The target is an acyl carrier protein from Eubacteriales.

Target sequence: MILQKVIRLLSDELGVDEANIGSSMSLEDLGVDEMAMDNLVMALESEYGLEVSPEQTDRFETVEDVASFVEDNLE

Starting antibody Fv, numbered sequentially along each chain: VH: EVKLVESGGGLVKPGGSLKLSCAASGFTISSSYMSWIRQTPEKRLEWVATIRKGGSRTYYPDSVKGRFTISKDNARNTLYLQMSSLRSGDTALYYCTRLDVLIRGFDVWGQGTTVTVSS VL: DVLMTQTPLSLPVSLGDQASISCRSSQSLHKSFGYTYLEWYLQKPGQSPKLLIYKVSNRASGVPDRFSGSGSGTDFTLKISRVEAEDLGVYYCFQSTQLLMTFGSGTKLEIK

Structure prediction before any mutation:
Amino acid sequence: MILQKVIRLLSDELGVDEANIGSSMSLEDLGVDEMAMDNLVMALESEYGLEVSPEQTDRFETVEDVASFVEDNLE
Amino acid sequence: EVKLVESGGGLVKPGGSLKLSCAASGFTISSSYMSWIRQTPEKRLEWVATIRKGGSRTYYPDSVKGRFTISKDNARNTLYLQMSSLRSGDTALYYCTRLDVLIRGFDVWGQGTTVTVSS
Amino acid sequence: DVLMTQTPLSLPVSLGDQASISCRSSQSLHKSFGYTYLEWYLQKPGQSPKLLIYKVSNRASGVPDRFSGSGSGTDFTLKISRVEAEDLGVYYCFQSTQLLMTFGSGTKLEIK
């Protein structure tokens, strides 16, 4: 559930078909640069009501790291 | 009543620096996303900076990134914009605003403070 | 950068007229998840801008129902069904769907 929504967020930001975004893929390899990361963070804040710190984004290496963060902060 | 009051505008030469202040009342800036919006002499509106409620992240357009710094002092309930390397294109009326993150829109505006960059 | 283009730049009207203002984005604002964050602001003479419409079609508090927003993708419209004197001023569209957040150039609604 959360994983698929994160994949959709990344698809929107990167212009990559969501079918080509796998859970274990590296954000860096997908082309997530500073702007894409800032857009992702703003989306998480608006859609989930979260506040994402720089320390938390430093831990985002893969797609599933982002999804796990969201799941852990909604519980 | 919610209110934002800007100050610190003035005349400055190109290459100069200026720090704007925005005093907030009726709400706490520590719980709010805050922004600066400027209006040029041609009446264009330009987003300039946003700071998150916790203060941990700031966002800027490329036109001011590296030259402007948004910050806040929660104890004084005051938002700041530190401007450096000012250019004639930075001449504008600078509005302090509150960003409602759920609508991503500016629901509270001050009256603005004028910055004029002129040689 | 997402460029927001408004037409017309000036819209002369008589009171009671219908008015329509167009805003086009240089990139699609469509989202597969979440909302399209497209707003309209009104700046009356001598005042700060005020939020009028958010998320394409939602009226802000206190905004009369003669104002309506619509659109998707790259094309967005603000309509005023019966212009009143208090509606005169400059209308700006704004996108905050993504960074960098950008305003349109403005449309001045004025008496002809």

All structures and binding outcomes described here are computed predictions, not measurements.

## Candidate 1: Ser56Arg, Phe33Tyr

The starting design, the first baseline, receives heavy-chain Ser56Arg and light-chain Phe33Tyr. The serine, in CDR-H2, rests against target Pro54, while the phenylalanine, in CDR-L1, lies among target Lys5, Arg8, Leu9, Glu47 and Tyr48. The predicted result is a setback, and the baseline stands.

The arginine pairs with target Glu55 and the tyrosine hydrogen-bonds to Asp12, Glu47 and Tyr48, but light-chain Tyr37 loses its bond to Glu47. The new bonds may not repay the cost of removing water from polar groups.

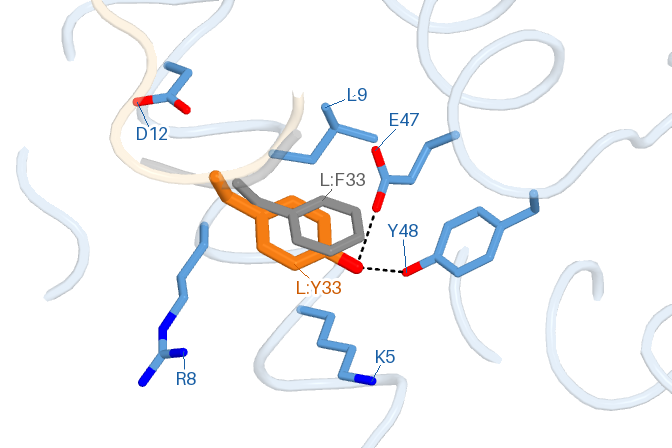
Light-chain Phe33Tyr near target Asp12, Glu47 and Tyr48, with the old side chain gray, the new orange and the target blue. Here and below, any dashes link polar atoms that lie close in one sampled model; the description keeps to bonds found in a majority of the models.

## Candidate 2: Val101Ile, Leu99Val

Heavy-chain Val101Ile, in CDR-H3, accompanies light-chain Leu99Val, in CDR-L3. The original valine offers only a backbone hydrogen bond to target Ser46, and the leucine touches target Asp38, Asn39 and Met42. With these substitutions, the target is expected to find a tighter partner, which becomes the baseline.

Isoleucine's extra carbon extends its reach to target Met42 and Glu45, while light-chain Val99 keeps the leucine's contacts. Heavy-chain Lys53 also meets target Glu51. A closer fit around Met42 is the likely benefit.

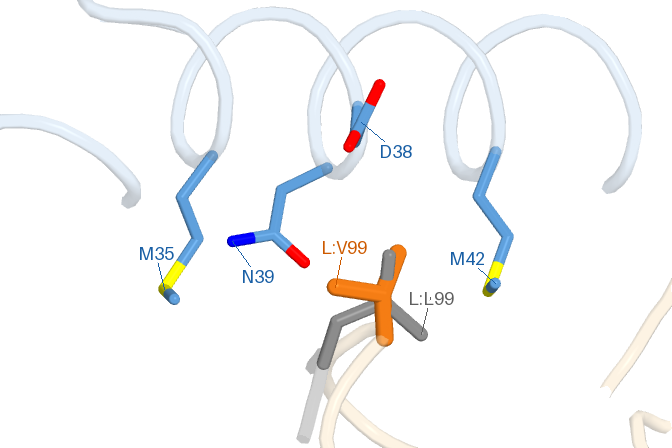
Light-chain Leu99Val beside target Asp38, Asn39 and Met42.

## Candidate 3: Ser32Thr, Val99Leu

Heavy-chain Ser32Thr alters a CDR-H1 residue with no lasting contact, and light-chain Val99Leu restores leucine against target Asp38, Asn39 and Met42. With both in place, the binder is predicted to underperform the baseline, so neither is kept.

Threonine stays out of contact, and leucine touches the same residues as valine. This hints that valine fits better, but the contacts offer no explanation and the threonine may share responsibility.

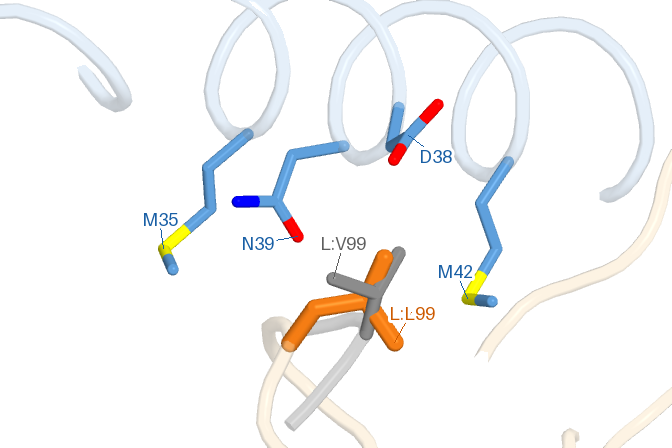
Light-chain Val99Leu beside target Asp38, Asn39 and Met42.

## Candidate 4: Arg52Ser, Ser32Ala, Phe33Ser

Heavy-chain Arg52Ser joins light-chain Ser32Ala and Phe33Ser. The arginine, in CDR-H2, forms a salt bridge with target Glu45 and bonds to the Val52 backbone. Both light-chain residues bond to target Asp12, and the phenylalanine covers the patch around Leu9 and Tyr48. In sum, the prediction is neutral, and the baseline remains.

Heavy-chain Ser52 loses contact, but heavy-chain Arg57 takes over the Val52 bond, and light-chain Ser33 bonds to target Lys5 and Asp12. These replacements may offset the losses.

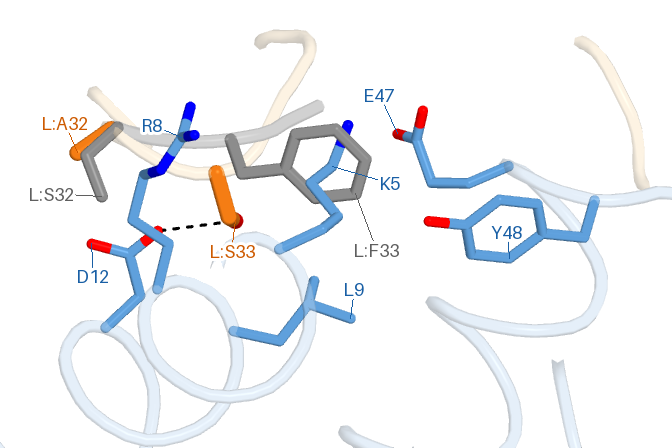
Light-chain Phe33Ser and Ser32Ala near target Lys5, Arg8, Leu9 and Asp12.

## Candidate 5: Ile101Thr, Leu102Ile

Heavy-chain Ile101Thr and Leu102Ile change neighbors in CDR-H3. Ile101 lies against target Met42 and Glu45, whereas Leu102 only grazes Glu45, Ser46 and Gly49. The target is predicted to find this a far looser partner, and the pair is dropped.

Threonine retains the backbone bond to target Ser46 but gives up the packing, and the new isoleucine remains peripheral. Lost nonpolar contact probably accounts for some of the decline.

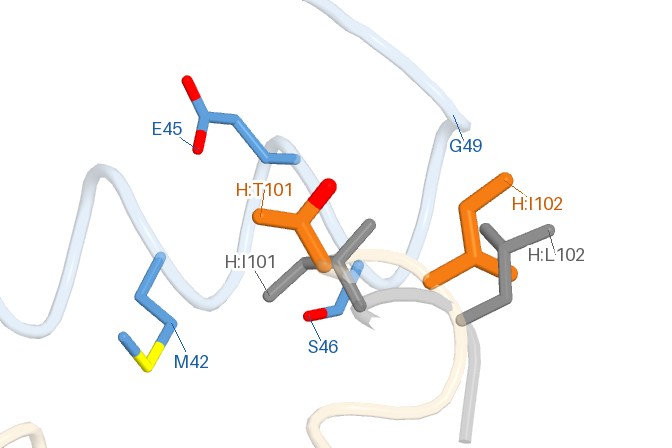
Heavy-chain Ile101Thr and Leu102Ile near target Met42, Glu45, Ser46 and Gly49.

## Candidate 6: Arg52Ile, Arg104Ser

Heavy-chain Arg52Ile and Arg104Ser remove two arginines. The first engages target Glu45 and Val52, and the second, in CDR-H3, lies on Met42 and bonds to Ser46. So modified, the binder falls far below the baseline in the prediction and is set aside.

No reliable binding arrangement emerges, so new contacts cannot be assigned. Losing two positive charges plausibly weakens attraction to this acidic surface.

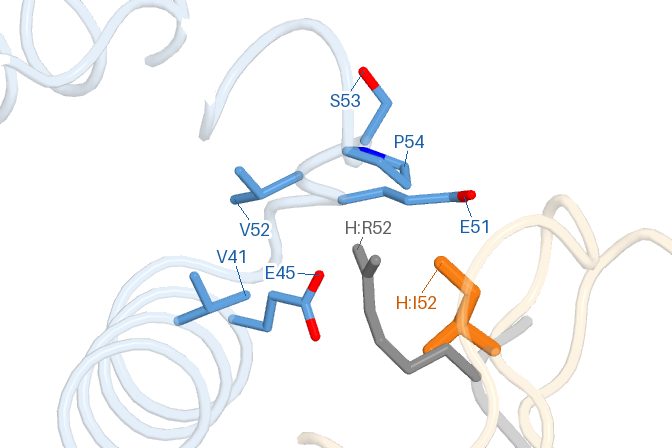
Heavy-chain Arg52Ile with target Val41, Glu45 and Val52.

## Candidate 7: Tyr33Trp

Heavy-chain Tyr33Trp enlarges a CDR-H1 ring that both touches and hydrogen-bonds to target Glu45. The computed verdict is a neutral change, and tyrosine stays.

Tryptophan still rests on Glu45 but makes no hydrogen bond. Its broader surface may compensate, or the bond may contribute little.

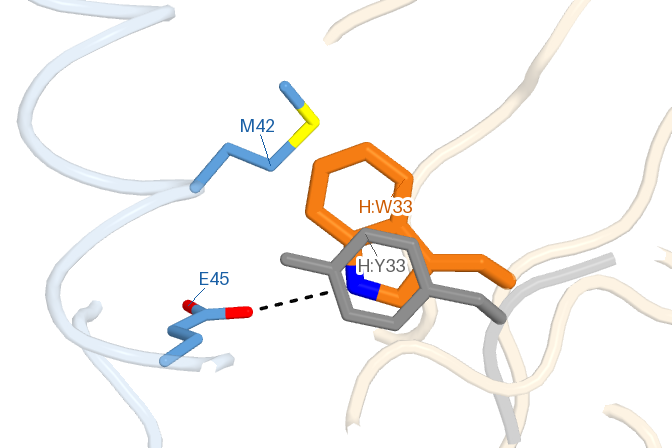
Heavy-chain Tyr33Trp beside target Met42 and Glu45.

## Candidate 8: Tyr33Leu, Arg104Ser

Heavy-chain Tyr33Leu replaces the same ring on target Glu45, while heavy-chain Arg104Ser shortens the side chain that meets Met42 and Ser46. If both are introduced, the target is expected to find a much looser partner, so the baseline holds.

Again the binder cannot be placed with confidence. Arg104Ser is common to both such cases, which suggests that this arginine is an anchor, although neither candidate isolates it.

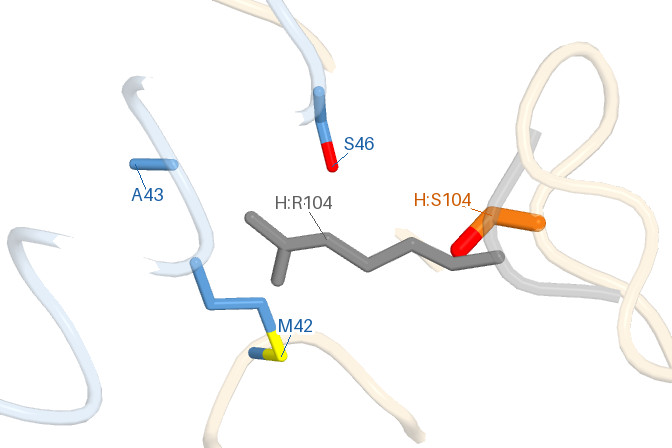
Heavy-chain Arg104Ser with target Met42, Ala43 and Ser46.

## Candidate 9: Arg52Trp, Tyr37Asp, Met101Ile

Heavy-chain Arg52Trp is combined with light-chain Tyr37Asp and Met101Ile. The arginine pairs with target Glu45, the tyrosine bonds to Glu47, and the methionine touches Met42. Carrying all three, the binder is predicted to trail the baseline by a wide margin and is discarded.

Tryptophan settles on target Val41, both new light-chain residues lose contact, and heavy-chain Arg104 loses its bond to target Ser46. The losses probably add up, and aspartate may also be repelled by Glu47.

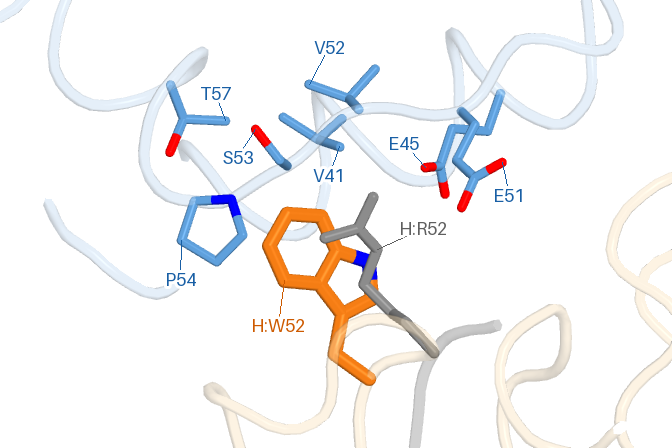
Heavy-chain Arg52Trp near target Val41, Glu45 and Val52.

## Candidate 10: Arg52Glu, Gly54Asp, Val99Thr

Heavy-chain Arg52Glu reverses the charge facing target Glu45, and heavy-chain Gly54Asp adds an acid where glycine brushes Glu51. Light-chain Val99Thr introduces a hydroxyl where valine meets target Asp38, Asn39 and Met42. The modelled outcome is a large setback, and none is retained.

The binder docks differently, with its new glutamate close to target Glu34 and the other two residues disengaged. Repulsion between acids likely disfavors the original arrangement.

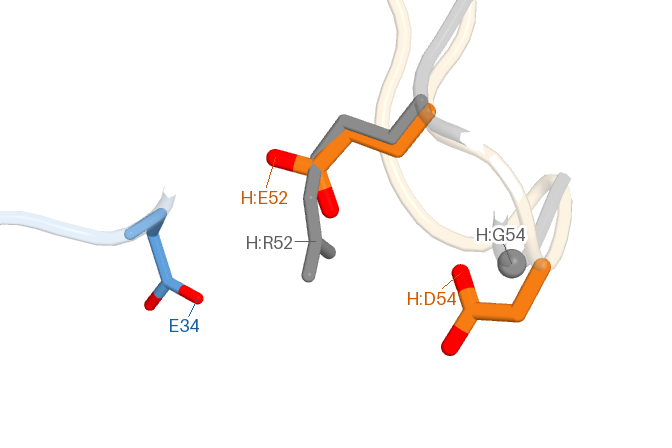
Heavy-chain Arg52Glu and Gly54Asp with target Glu34, the old binder superimposed on the new pose.

## Candidate 11: Ile101Thr

Heavy-chain Ile101Thr now appears alone, replacing the side chain that lies on target Met42 and Glu45. The target is predicted to find a looser partner, so isoleucine remains.

Only the backbone bond to target Ser46 survives, as with the original valine, suggesting that isoleucine's nonpolar reach matters. The decline is smaller than in candidate 5, implying that heavy-chain Leu102Ile adds a cost there.

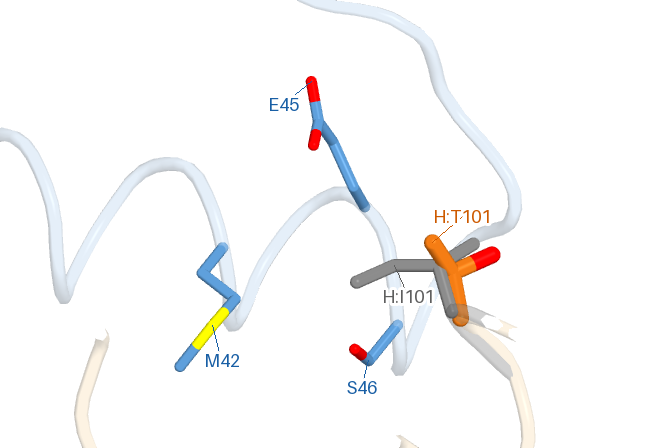
Heavy-chain Ile101Thr beside target Met42, Glu45 and Ser46.

## Candidate 12: Leu102Lys

Heavy-chain Leu102Lys puts a positive charge where leucine skims target Glu45, Ser46 and Gly49. With lysine in place, the binder is predicted to outperform the baseline and replaces it.

Lysine only brushes Ser46 and forms no salt bridge, so direct contacts do not explain the gain. Longer-range attraction to the acidic target, or better hydration at the rim, may be responsible.

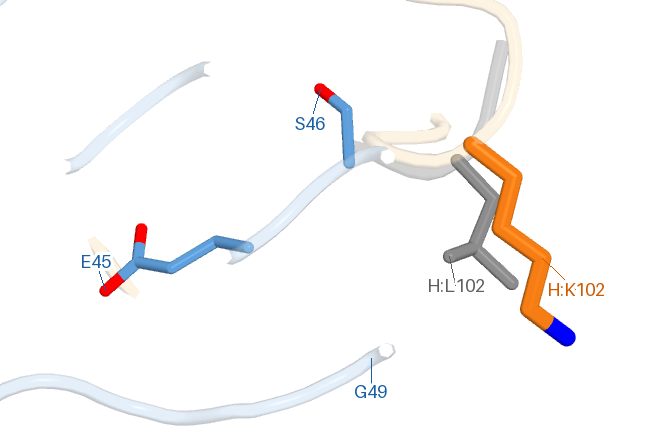
Heavy-chain Leu102Lys near target Glu45, Ser46 and Gly49.

## Candidate 13: Arg52Tyr, Gly55His, Arg57Ser

Heavy-chain Arg52Tyr, Gly55His and Arg57Ser remodel CDR-H2. Arg52 holds target Glu45 and Val52, Gly55 has no stable partner, and Arg57 pairs with target Asp38 and touches Val41. The prediction amounts to a severe setback, leaving the baseline unchanged.

The binder shifts, bringing tyrosine onto target Asp38 and Met42 and histidine onto Pro54, while serine bonds to Glu34 and Asp38. These uncharged contacts seem poor replacements for two arginines, even though heavy-chain Lys53 now pairs with target Glu45.

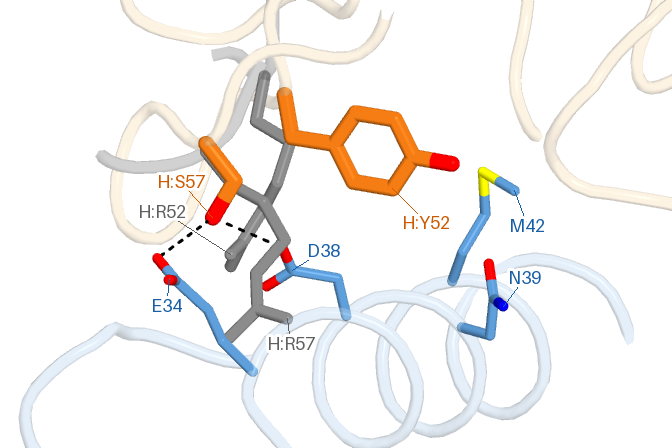
Heavy-chain Arg52Tyr and Arg57Ser near target Glu34, Asp38 and Met42, the old binder superimposed on the new pose.

## Candidate 14: Ser56Asp, Phe33Met, Tyr35Val

Heavy-chain Ser56Asp comes with light-chain Phe33Met and Tyr35Val. The serine touches target Pro54, the phenylalanine spans Lys5, Leu9, Ala43, Glu47 and Tyr48, and the tyrosine grazes Glu47. The target is expected to find an essentially unchanged partner, and the baseline is kept.

Aspartate and valine preserve their predecessors' contacts, but methionine retains only Tyr48. Gains elsewhere, including a salt bridge from light-chain Lys31 to target Glu13, may balance the loss.

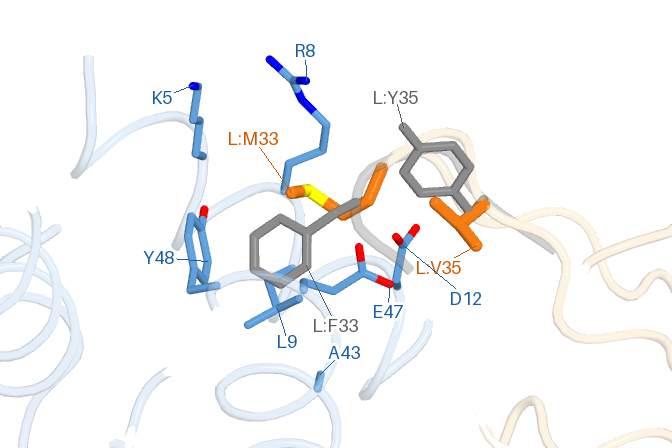
Light-chain Phe33Met and Tyr35Val near target Leu9, Glu47 and Tyr48.

## Candidate 15: Gly54Arg, Phe33Arg

Heavy-chain Gly54Arg replaces the glycine bordering target Glu51, and light-chain Phe33Arg replaces the ring among target Lys5, Leu9 and Tyr48. With both arginines, the modelled binder greatly underperforms the baseline and is not pursued.

Heavy-chain Arg54 lies against Glu51 and bonds to it through the backbone, but light-chain Arg33 touches only target Arg8. Although the target is acidic overall, this patch is hydrophobic and locally basic, and probably resists a positive charge.

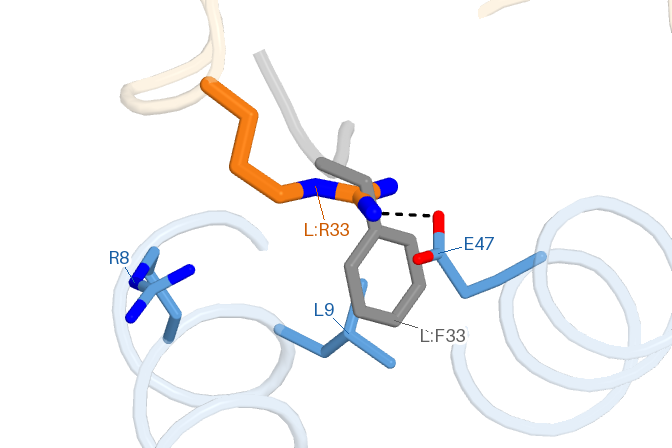
Light-chain Phe33Arg near target Arg8, Leu9 and Glu47, the old binder superimposed on the new pose.

## Candidate 16: Tyr37Gly

Light-chain Tyr37Gly removes a CDR-L1 ring that, in this baseline, makes only glancing contact with target Ser46. The predicted effect is a large setback, and tyrosine is retained.

Glycine makes no lasting contact, but so small a loss hardly explains the result. The ring may support neighboring loops, and glycine may make the backbone too flexible.

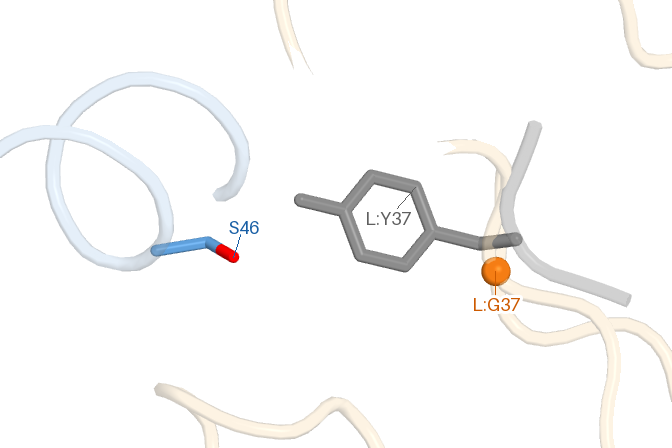
Light-chain Tyr37Gly beside target Ser46.

## Candidate 17: Gly54Phe, Ser56Asp, Thr58Gln

Heavy-chain Gly54Phe, Ser56Asp and Thr58Gln all fall in CDR-H2. The glycine just reaches target Glu51, the serine rests on Pro54, and the threonine has no persistent contact. With these built in, the target is predicted to find a tighter partner, and all three enter the baseline.

Phenylalanine lies along target Glu51, Val52, Ser53 and Pro54, aspartate keeps the Pro54 contact, and glutamine stays clear. Heavy-chain Lys53 gains a salt bridge to Glu51. The new aromatic surface is a plausible cause, although its contribution is not isolated.

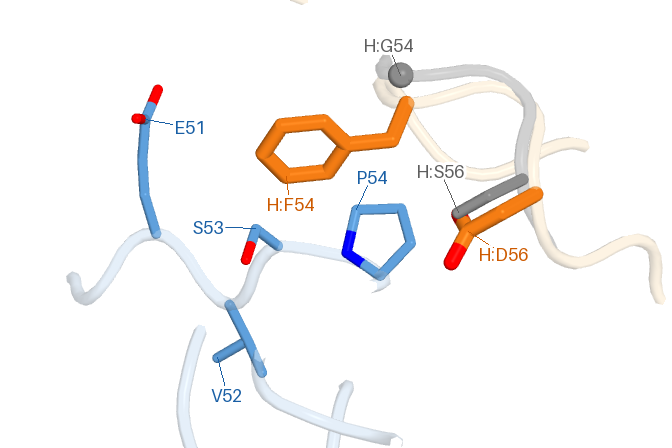
Heavy-chain Gly54Phe and Ser56Asp along target Glu51 to Pro54, the old binder superimposed on the new pose.

## What the predictions favor

Candidate 17 is the best design, predicted to be far better than the start. It carries heavy-chain Gly54Phe, Ser56Asp, Thr58Gln, Val101Ile and Leu102Lys, with light-chain Leu99Val.

Final sequence: VH: EVKLVESGGGLVKPGGSLKLSCAASGFTISSSYMSWIRQTPEKRLEWVATIRKFGDRQYYPDSVKGRFTISKDNARNTLYLQMSSLRSGDTALYYCTRLDIKIRGFDVWGQGTTVTVSS VL: DVLMTQTPLSLPVSLGDQASISCRSSQSLHKSFGYTYLEWYLQKPGQSPKLLIYKVSNRASGVPDRFSGSGSGTDFTLKISRVEAEDLGVYYCFQSTQVLMTFGSGTKLEIK

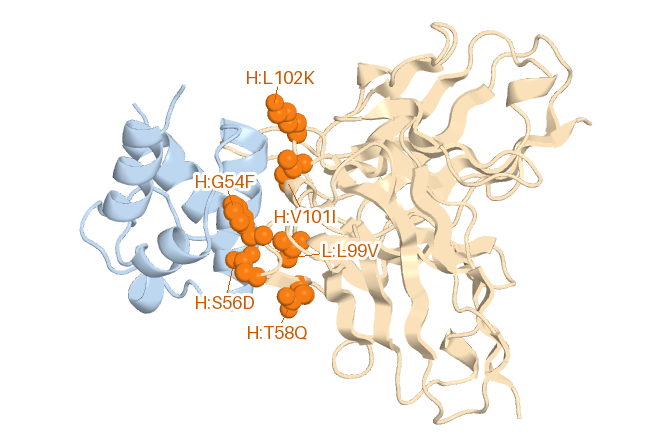
The final complex, with the target pale blue, the binder pale orange and the substituted side chains as orange spheres.

The predictions favor nonpolar packing around target Met42, supplied by heavy-chain Ile101 and light-chain Val99, with heavy-chain Arg104 reaching across to target Ser46. They also favor an aromatic ring at heavy-chain 33, tyrosine at light-chain 37 and, probably, phenylalanine at heavy-chain 54 against the target's Glu51 to Pro54 stretch.

Positive charge is favored where it faces acids. Heavy-chain Arg52 pairs with target Glu45, Lys53 with Glu51, and Arg57 with Glu34 and Asp38, while lysine suits the rim at heavy-chain 102. Within combined substitutions, serine is tolerated at heavy-chain 52, as is serine or methionine at light-chain 33.

The clearest things to avoid are threonine at heavy-chain 101 and glycine at light-chain 37. Combined substitutions also argue against losing heavy-chain Arg104, removing two interface arginines at once, placing an acid opposite target Glu45, or directing arginine into the patch around target Arg8 and Leu9.